Editing a nanobody against a PadR family regulator

The starting design is a 117-residue nanobody modelled against a PadR family transcriptional regulator from Halobacteria, or possibly one domain of it. All structures and outcomes here are computed predictions, and none has been checked by experiment.

Target sequence: MATFTGFQRDQLMVIAGLDNPSGQALKEDLEKEYDSEINHGRLYPNLDTLVYSGFVEKGTIDRRTNSHQITEEGRSALTDHLEWEQQYF

Starting nanobody: EVQLVESGGGLVQTGGSLRLSCTASGSISSFESLGWYRQVPGTQYELVAGILSNGRTGYEDSVKGRFTISRDNAKNTLYLQMNSLKPEDTGMYYCAGLQFGSDQASWGQGTQVTVSS

Modelled complex:
């Protein structure tokens, strides 16, 4: 079942591993891994797609900063993908 | 290569309504997700509303009950109906979307919405 792109999967994985990260915190962790910049115009539409798909729940850190938390549905989808990958290792 | 073009912005008084339109140079049915974003100069884009290809929608809390996103594949158009407008809704509104299989978003050039008190 195709539920997200590779970039969206990476976003979901990082969100699952951080404690309610902001979009900026997510961006910074991904940039370290990719060793390249990620522009806002790519980051936020993909992140918001995960929110609308029900994989990420949006919260608030302060008046202009949102937090992000993986949902049970998101964790299940990510786990299913990891199990699929294990068939080939 | 797919271009998105917004229209329908303008000046309106508090309490008024506007409907924004976004047309694609290709087919909007090629988009897995489409959304409306807004920006006050000097700030980050703020998601206003989004819609998936399966019809699932989401809204920012401050616009819930006032704004409605919809799409009409036959007319190749994404809409944002904005009712009960407030001065804080003022900003440049952008249409953006992701085509199936892509993580590279398409963005329009924006349409200005100004809500006067």
């Amino acid at each position: 079942m195709a539920t997200f792109t590779g970039f969206q999967r990476d976003q979901l994985m990082v969100i699952a591993g951080l404690d309610n990260p902001s979009g900026q915190a997510l961006k910074e962790d991904l940039e370290k891994e990719y060793d390249s910049e990620i522009n806002h115009g790519r980051l936020y539409p993909n992140l918001d797609t995960l929110v609308y798909s029900g994989f990420v729940e949006k919260g608030t850190i302060d008046r202009r900063t949102n937090s992000h938390q993986i949902t049970e549905e998101g964790r299940s989808a990510l786990t299913d993908h990891l199990e699929w990958e294990q068939q080939y290792f | 290569e797919v271009q998105l073009v917004e229209s329908g912005g303008g000046l309106v008084q508090t309490g008024g309504s506007l409907r924004l339109s976004c047309t694609a140079s290709g087919s909007i049915s090629s988009f897995e997700s489409l959304g409306w974003y807004r920006q006050v100069p000097g700030t980050q884009y703020e998601l206003v509303a989004g819609i998936l290809s399966n019809g699932r929608t989401g809204y920012e809390d401050s616009v819930k009950g006032r704004f409605t996103i919809s799409r009409d594949n036959a007319k190749n158009t994404l809409y944002l109906q904005m009712n009960s407008l407030k001065p804080e809704d003022t900003g440049m509104y952008y249409c953006a979307g992701l085509q199936f299989g892509s993580d590279q978003a398409s963005w329009g050039q924006g349409t200005q919405v100004t809500v006067s008190s």

Residues are numbered sequentially along each chain, not by an antibody scheme. The nanobody sits on a largely helical surface, using its framework as well as its loops. From CDR1, S33 hydrogen-bonds to target T49. In CDR2, L52 packs against target Y52 and S53, R56 hydrogen-bonds to their backbone, and G50 makes a backbone hydrogen bond with target Y52. From CDR3, L98 and A105 rest on target P45, while D103 reaches target F7, R42 and N46. Framework residues Y37, L47 and W107 cover target G41, P45, D48 and Y52.

Each design is one edit to the baseline, meaning the best design so far.

Problem 1. Binder D103 packs on target F7, forms a salt bridge with R42 and makes a backbone hydrogen bond with N46. What does D103W do? Solution: It is expected to hurt badly. The model can no longer place the nanobody with confidence, so there are no new contacts to read. Tryptophan cannot form the salt bridge, and its bulk probably fits poorly here.

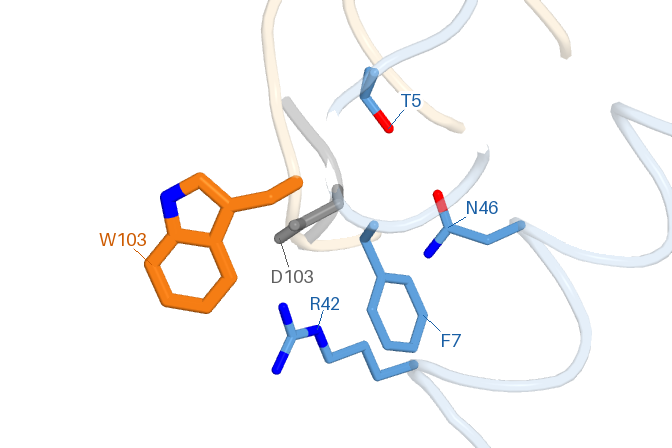
D103W is shown with target T5, F7, R42 and N46, with the old side chain gray, the new one orange and target residues blue. Each close-up shows one of several predicted models, with close polar atoms joined by dashes; some don't hold up in repeat predictions, and the text doesn't count them.

Problem 2. Binder S102, in CDR3, only grazes target T5 and N46. What follows from S102A? Solution: Removing the hydroxyl is expected to hurt. Alanine grazes the same residues, but neighboring D103 loses its packing on target F7. A small shift in the loop may be responsible.

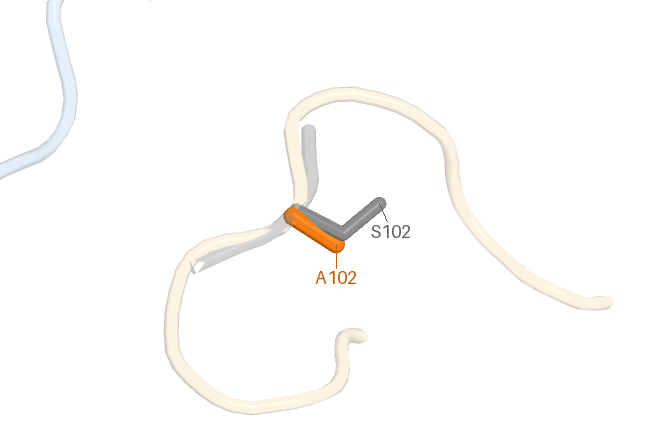
S102A is shown alone, as no target residue is close enough to be drawn.

Problem 3. Binder Q104, also in CDR3, lies just within reach of target R42. How does Q104N, a shorter amide, compare? Solution: This edit is expected to hurt. Asparagine keeps the same faint contact with R42, so the contacts do not explain the loss.

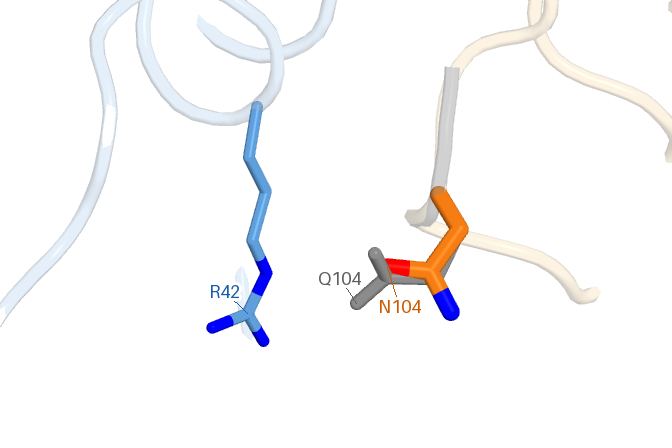
Q104N is shown beside target R42.

Problem 4. Binder G101, in CDR3, brushes target T5, a loop residue. What happens with G101Y? Solution: Little change is expected, and the baseline stays. Tyrosine still only brushes T5, which suggests that the ring finds room but no useful surface to lie against.

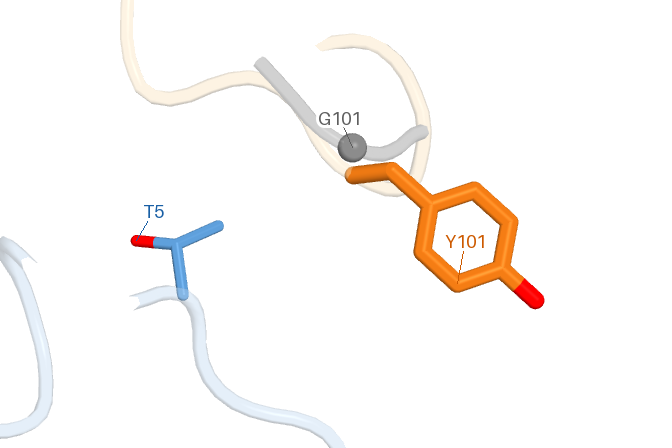
G101Y is shown beside target T5.

Problem 5. Return to binder Q104 and its marginal contact with target R42. What does an aromatic ring do here, in Q104Y? Solution: It is expected to hurt. Tyrosine does pack on R42, a common pairing in proteins, yet the added contact brings no benefit. Since asparagine also fares worse, glutamine's length and flexibility may suit this part of the loop.

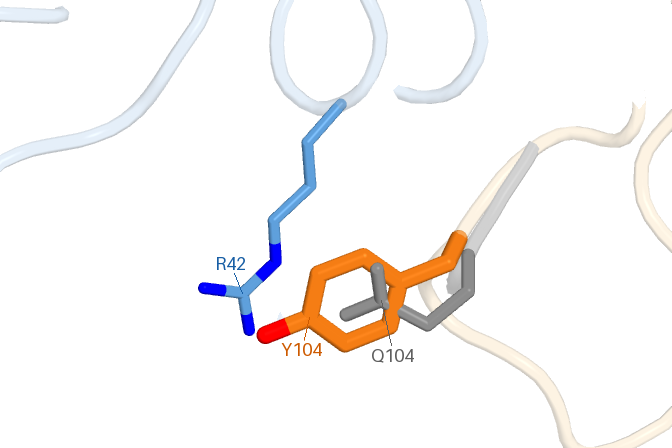
Q104Y is shown with target R42.

Problem 6. Binder L52, in CDR2, packs against target Y52 and S53. How does L52T fare? Solution: The swap is expected to hurt. Threonine keeps the contact with target Y52 but loses S53. Being shorter and more polar, it probably covers this stretch of helix less well than leucine.

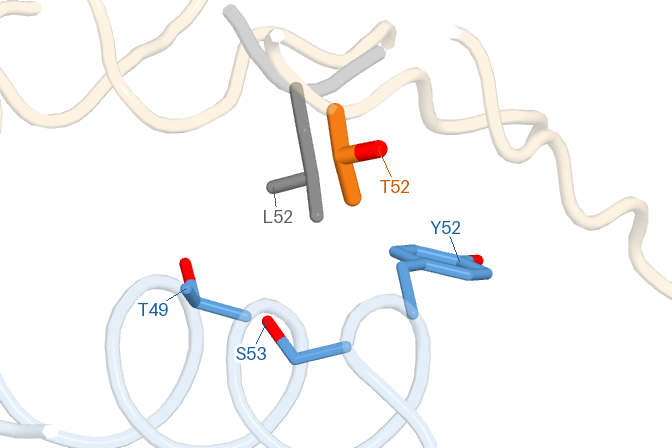
L52T is shown with target T49, Y52 and S53.

Problem 7. Binder S102 sits at the edge of the interface, near target T5 and N46. What is the effect of a long, positive side chain, as in S102R? Solution: This design is also expected to be hurt by its edit. Arginine skims T5, no longer reaches N46 and finds no new partner. So small a change in contacts leaves the cause unclear.

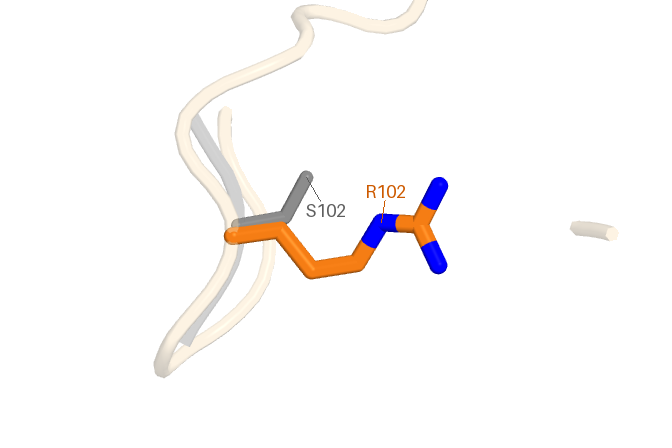
S102R is shown with no target residue near enough to be drawn.

Problem 8. Binder D103 pairs its negative charge with target R42 and also contacts F7 and N46. What does the neutral amide of D103Q do? Solution: It is expected to hurt. Glutamine keeps the packing on F7 and the backbone hydrogen bond with N46, but the salt bridge to R42 becomes an ordinary hydrogen bond. With the rest preserved, the lost charge is the likeliest cause.

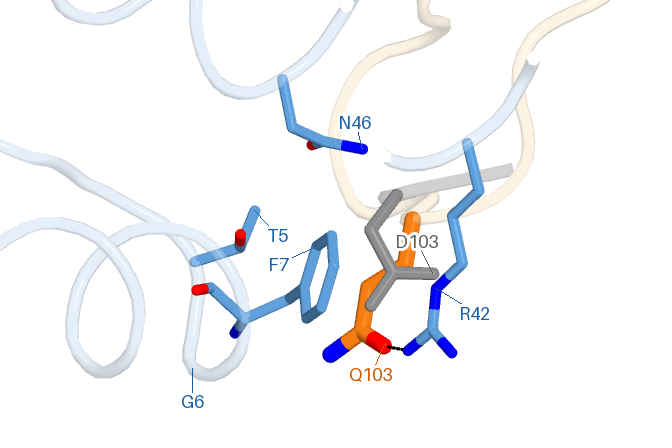
D103Q is shown among target T5, G6, F7, R42 and N46.

Problem 9. Binder G58, in CDR2, makes only glancing contact with target Y52. What comes of G58S? Solution: The edit is expected to help, and this design becomes the baseline. Serine packs on target Y52, and binder S33 now does too, although binder Y37 loses its packing on target P45. A small side chain probably fills space that glycine leaves empty beside the ring.

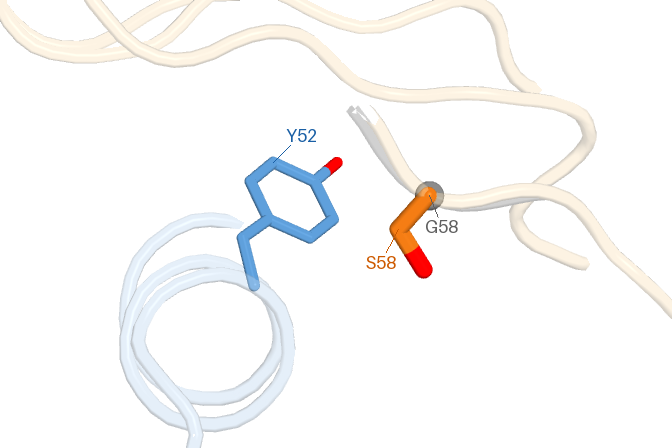
G58S is shown beside target Y52.

Problem 10. The baseline now carries G58S. Binder L98, in CDR3, packs on target P45 and N46. How does L98N compare? Solution: It is expected to hurt severely, and no reliable placement of the nanobody emerges. Asparagine is close to leucine in size but polar, so it is probably a poor cover for the nonpolar ring of P45.

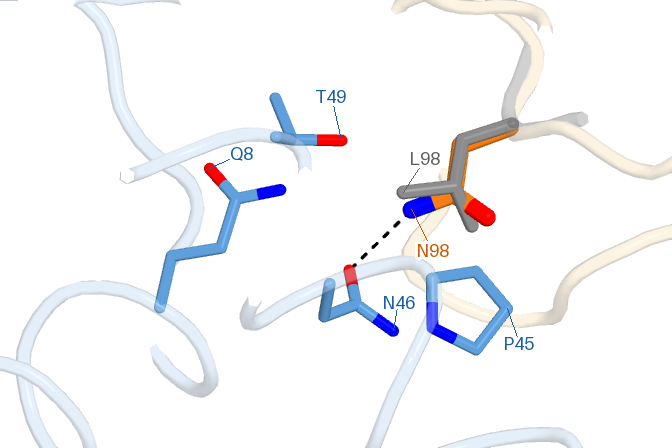
L98N is shown with target Q8, P45, N46 and T49.

Problem 11. Binder Q104 still only skims target R42. What does Q104Y do with G58S in place? Solution: This time it is expected to hurt a great deal. Tyrosine again packs on R42, and the contacts do not explain why the penalty is larger. On both baselines, more contact at this position goes with a poorer prediction.

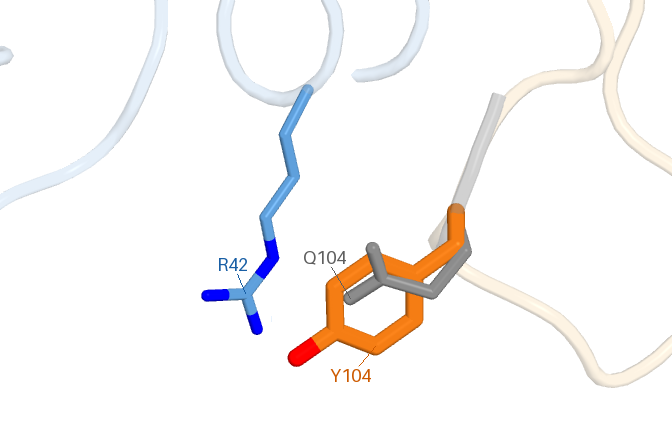
Q104Y is shown next to target R42.

Problem 12. Binder D103 retains its salt bridge with target R42 and its contacts with F7 and N46. What happens with the small, branched side chain of D103T? Solution: The change is expected to hurt greatly. Threonine packs on target T5 as well as F7 and keeps the backbone hydrogen bond with N46, but offers R42 only a neutral hydrogen bond. Every replacement tried here removes the negative charge and fares worse, which points to the salt bridge as the important feature.

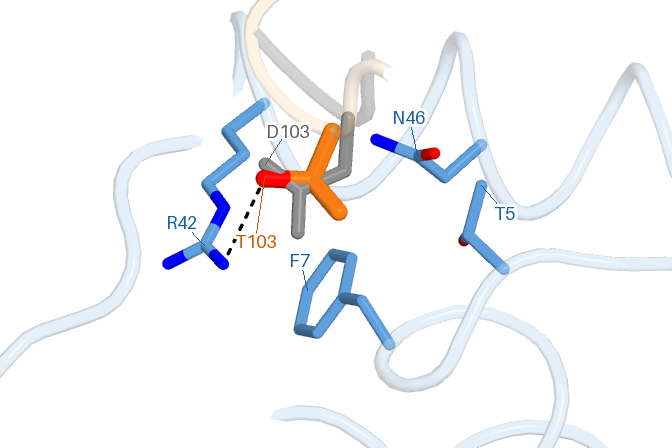
D103T is shown with target T5, F7, R42 and N46.

Problem 13. In the current baseline, binder G50 in CDR2 has only slight contact with target Y52. What does G50I do? Solution: Isoleucine is expected to help, and the baseline becomes G58S+G50I. The new side chain packs on target D48 and Y52. Elsewhere, binder E32 gains packing on target T49, while binder S33 leaves target Y52 and binder R56 loses its hydrogen bond to the backbone of target S53. Filling the gap against the helix with a hydrophobic group apparently outweighs those losses.

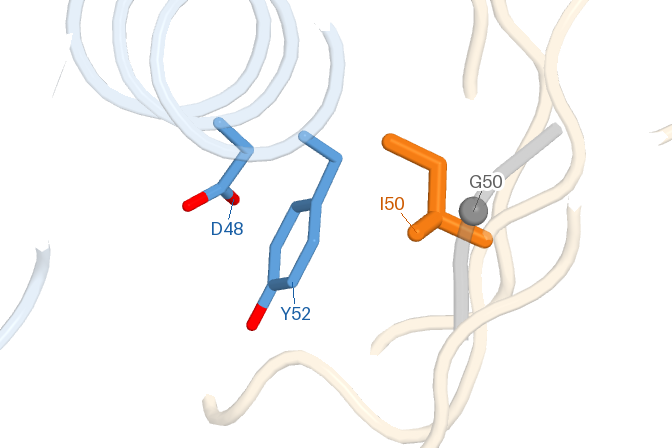
G50I is shown with target D48 and Y52.

Problem 14. Binder L98 still lies against target P45 and N46. What follows when L98G removes its side chain? Solution: This is expected to hurt badly, leaving the model unsure how the proteins meet. Glycine probably leaves a hollow over P45 and loosens the loop. Taken with the asparagine result, this suggests that the position needs both bulk and nonpolar character.

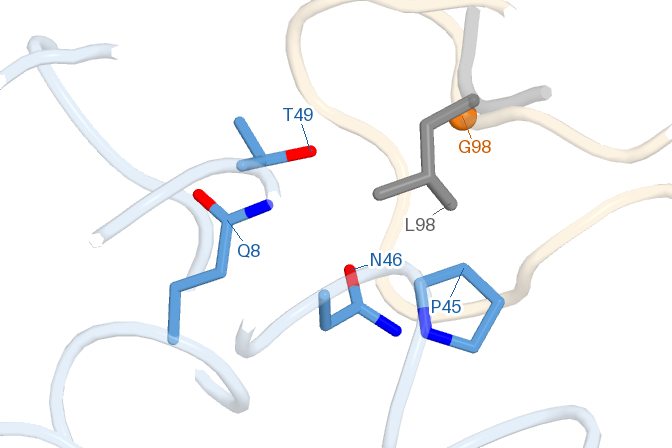
L98G is shown with target Q8, P45, N46 and T49.

Problem 15. Binder L52 now packs only on target Y52. How does L52Y fare? Solution: The larger residue is expected to hurt severely, and the predicted arrangement is too uncertain to give contacts. The ring may crowd a surface that binder I50 and S58 also occupy. Since threonine fares worse too, a medium-sized hydrophobic side chain seems the best fit.

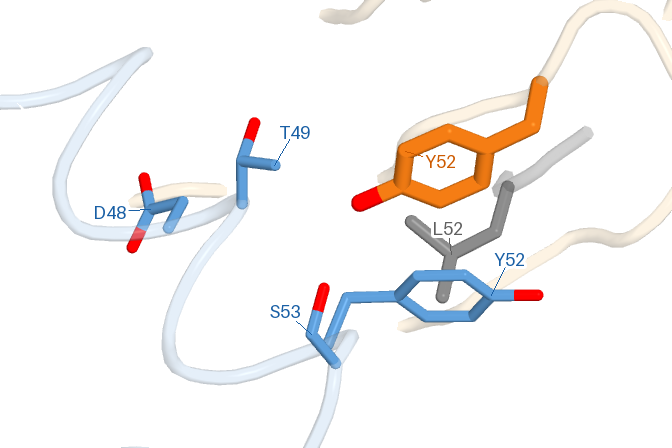
Binder edit L52Y is shown with target D48, T49, Y52 and S53.

Problem 16. Binder S102 remains in light contact with target T5 and N46. What does S102L do? Solution: It is expected to make little difference, so the baseline stays. Leucine touches the same residues just as lightly. The contacts do not show why it is tolerated when alanine and arginine are not, though those edits start from a different baseline.

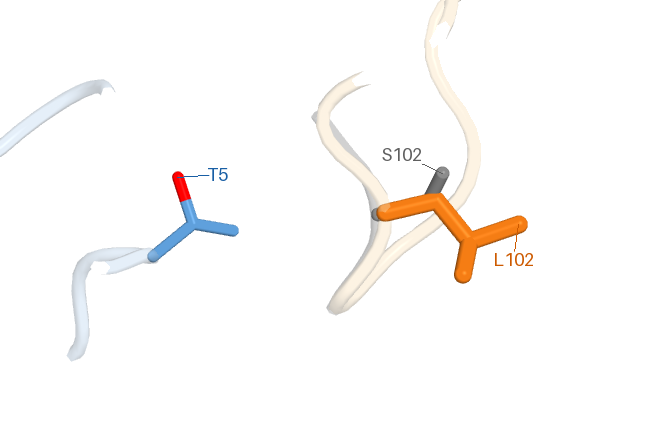
S102L is shown beside target T5.

The best design overall is G58S+G50I. It is predicted to be far better than the start, and its modelled interface is moderately confident.

Final nanobody: EVQLVESGGGLVQTGGSLRLSCTASGSISSFESLGWYRQVPGTQYELVAIILSNGRTSYEDSVKGRFTISRDNAKNTLYLQMNSLKPEDTGMYYCAGLQFGSDQASWGQGTQVTVSS

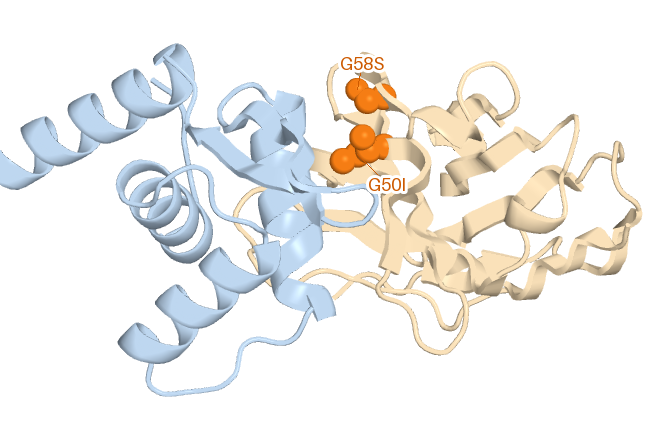
The final complex is shown with the target pale blue, the binder pale orange and the side chains that differ from the start as orange spheres.

What does this target want from a binder? The predictions favor close packing around target Y52 and D48, supplied by isoleucine at binder position 50, a small serine at 58 and leucine at 52. They favor a bulky aliphatic residue, leucine, at binder 98 over target P45 and N46, and a negatively charged aspartate at binder 103 facing target R42. Binder S33 on target T49, Y37 and L47 on target D48, and A105 and W107 on target P45 also support the modelled interface, though no edit probes them.

The predictions argue against neutralizing binder D103, making L98 polar or tiny, and exchanging L52 for a smaller polar or larger aromatic residue. They also favor keeping binder Q104, and show no gain from the edits at binder 101 and 102. The predicted gains come from giving side chains to the two glycines beside target Y52 while leaving the CDR3 sequence as it is.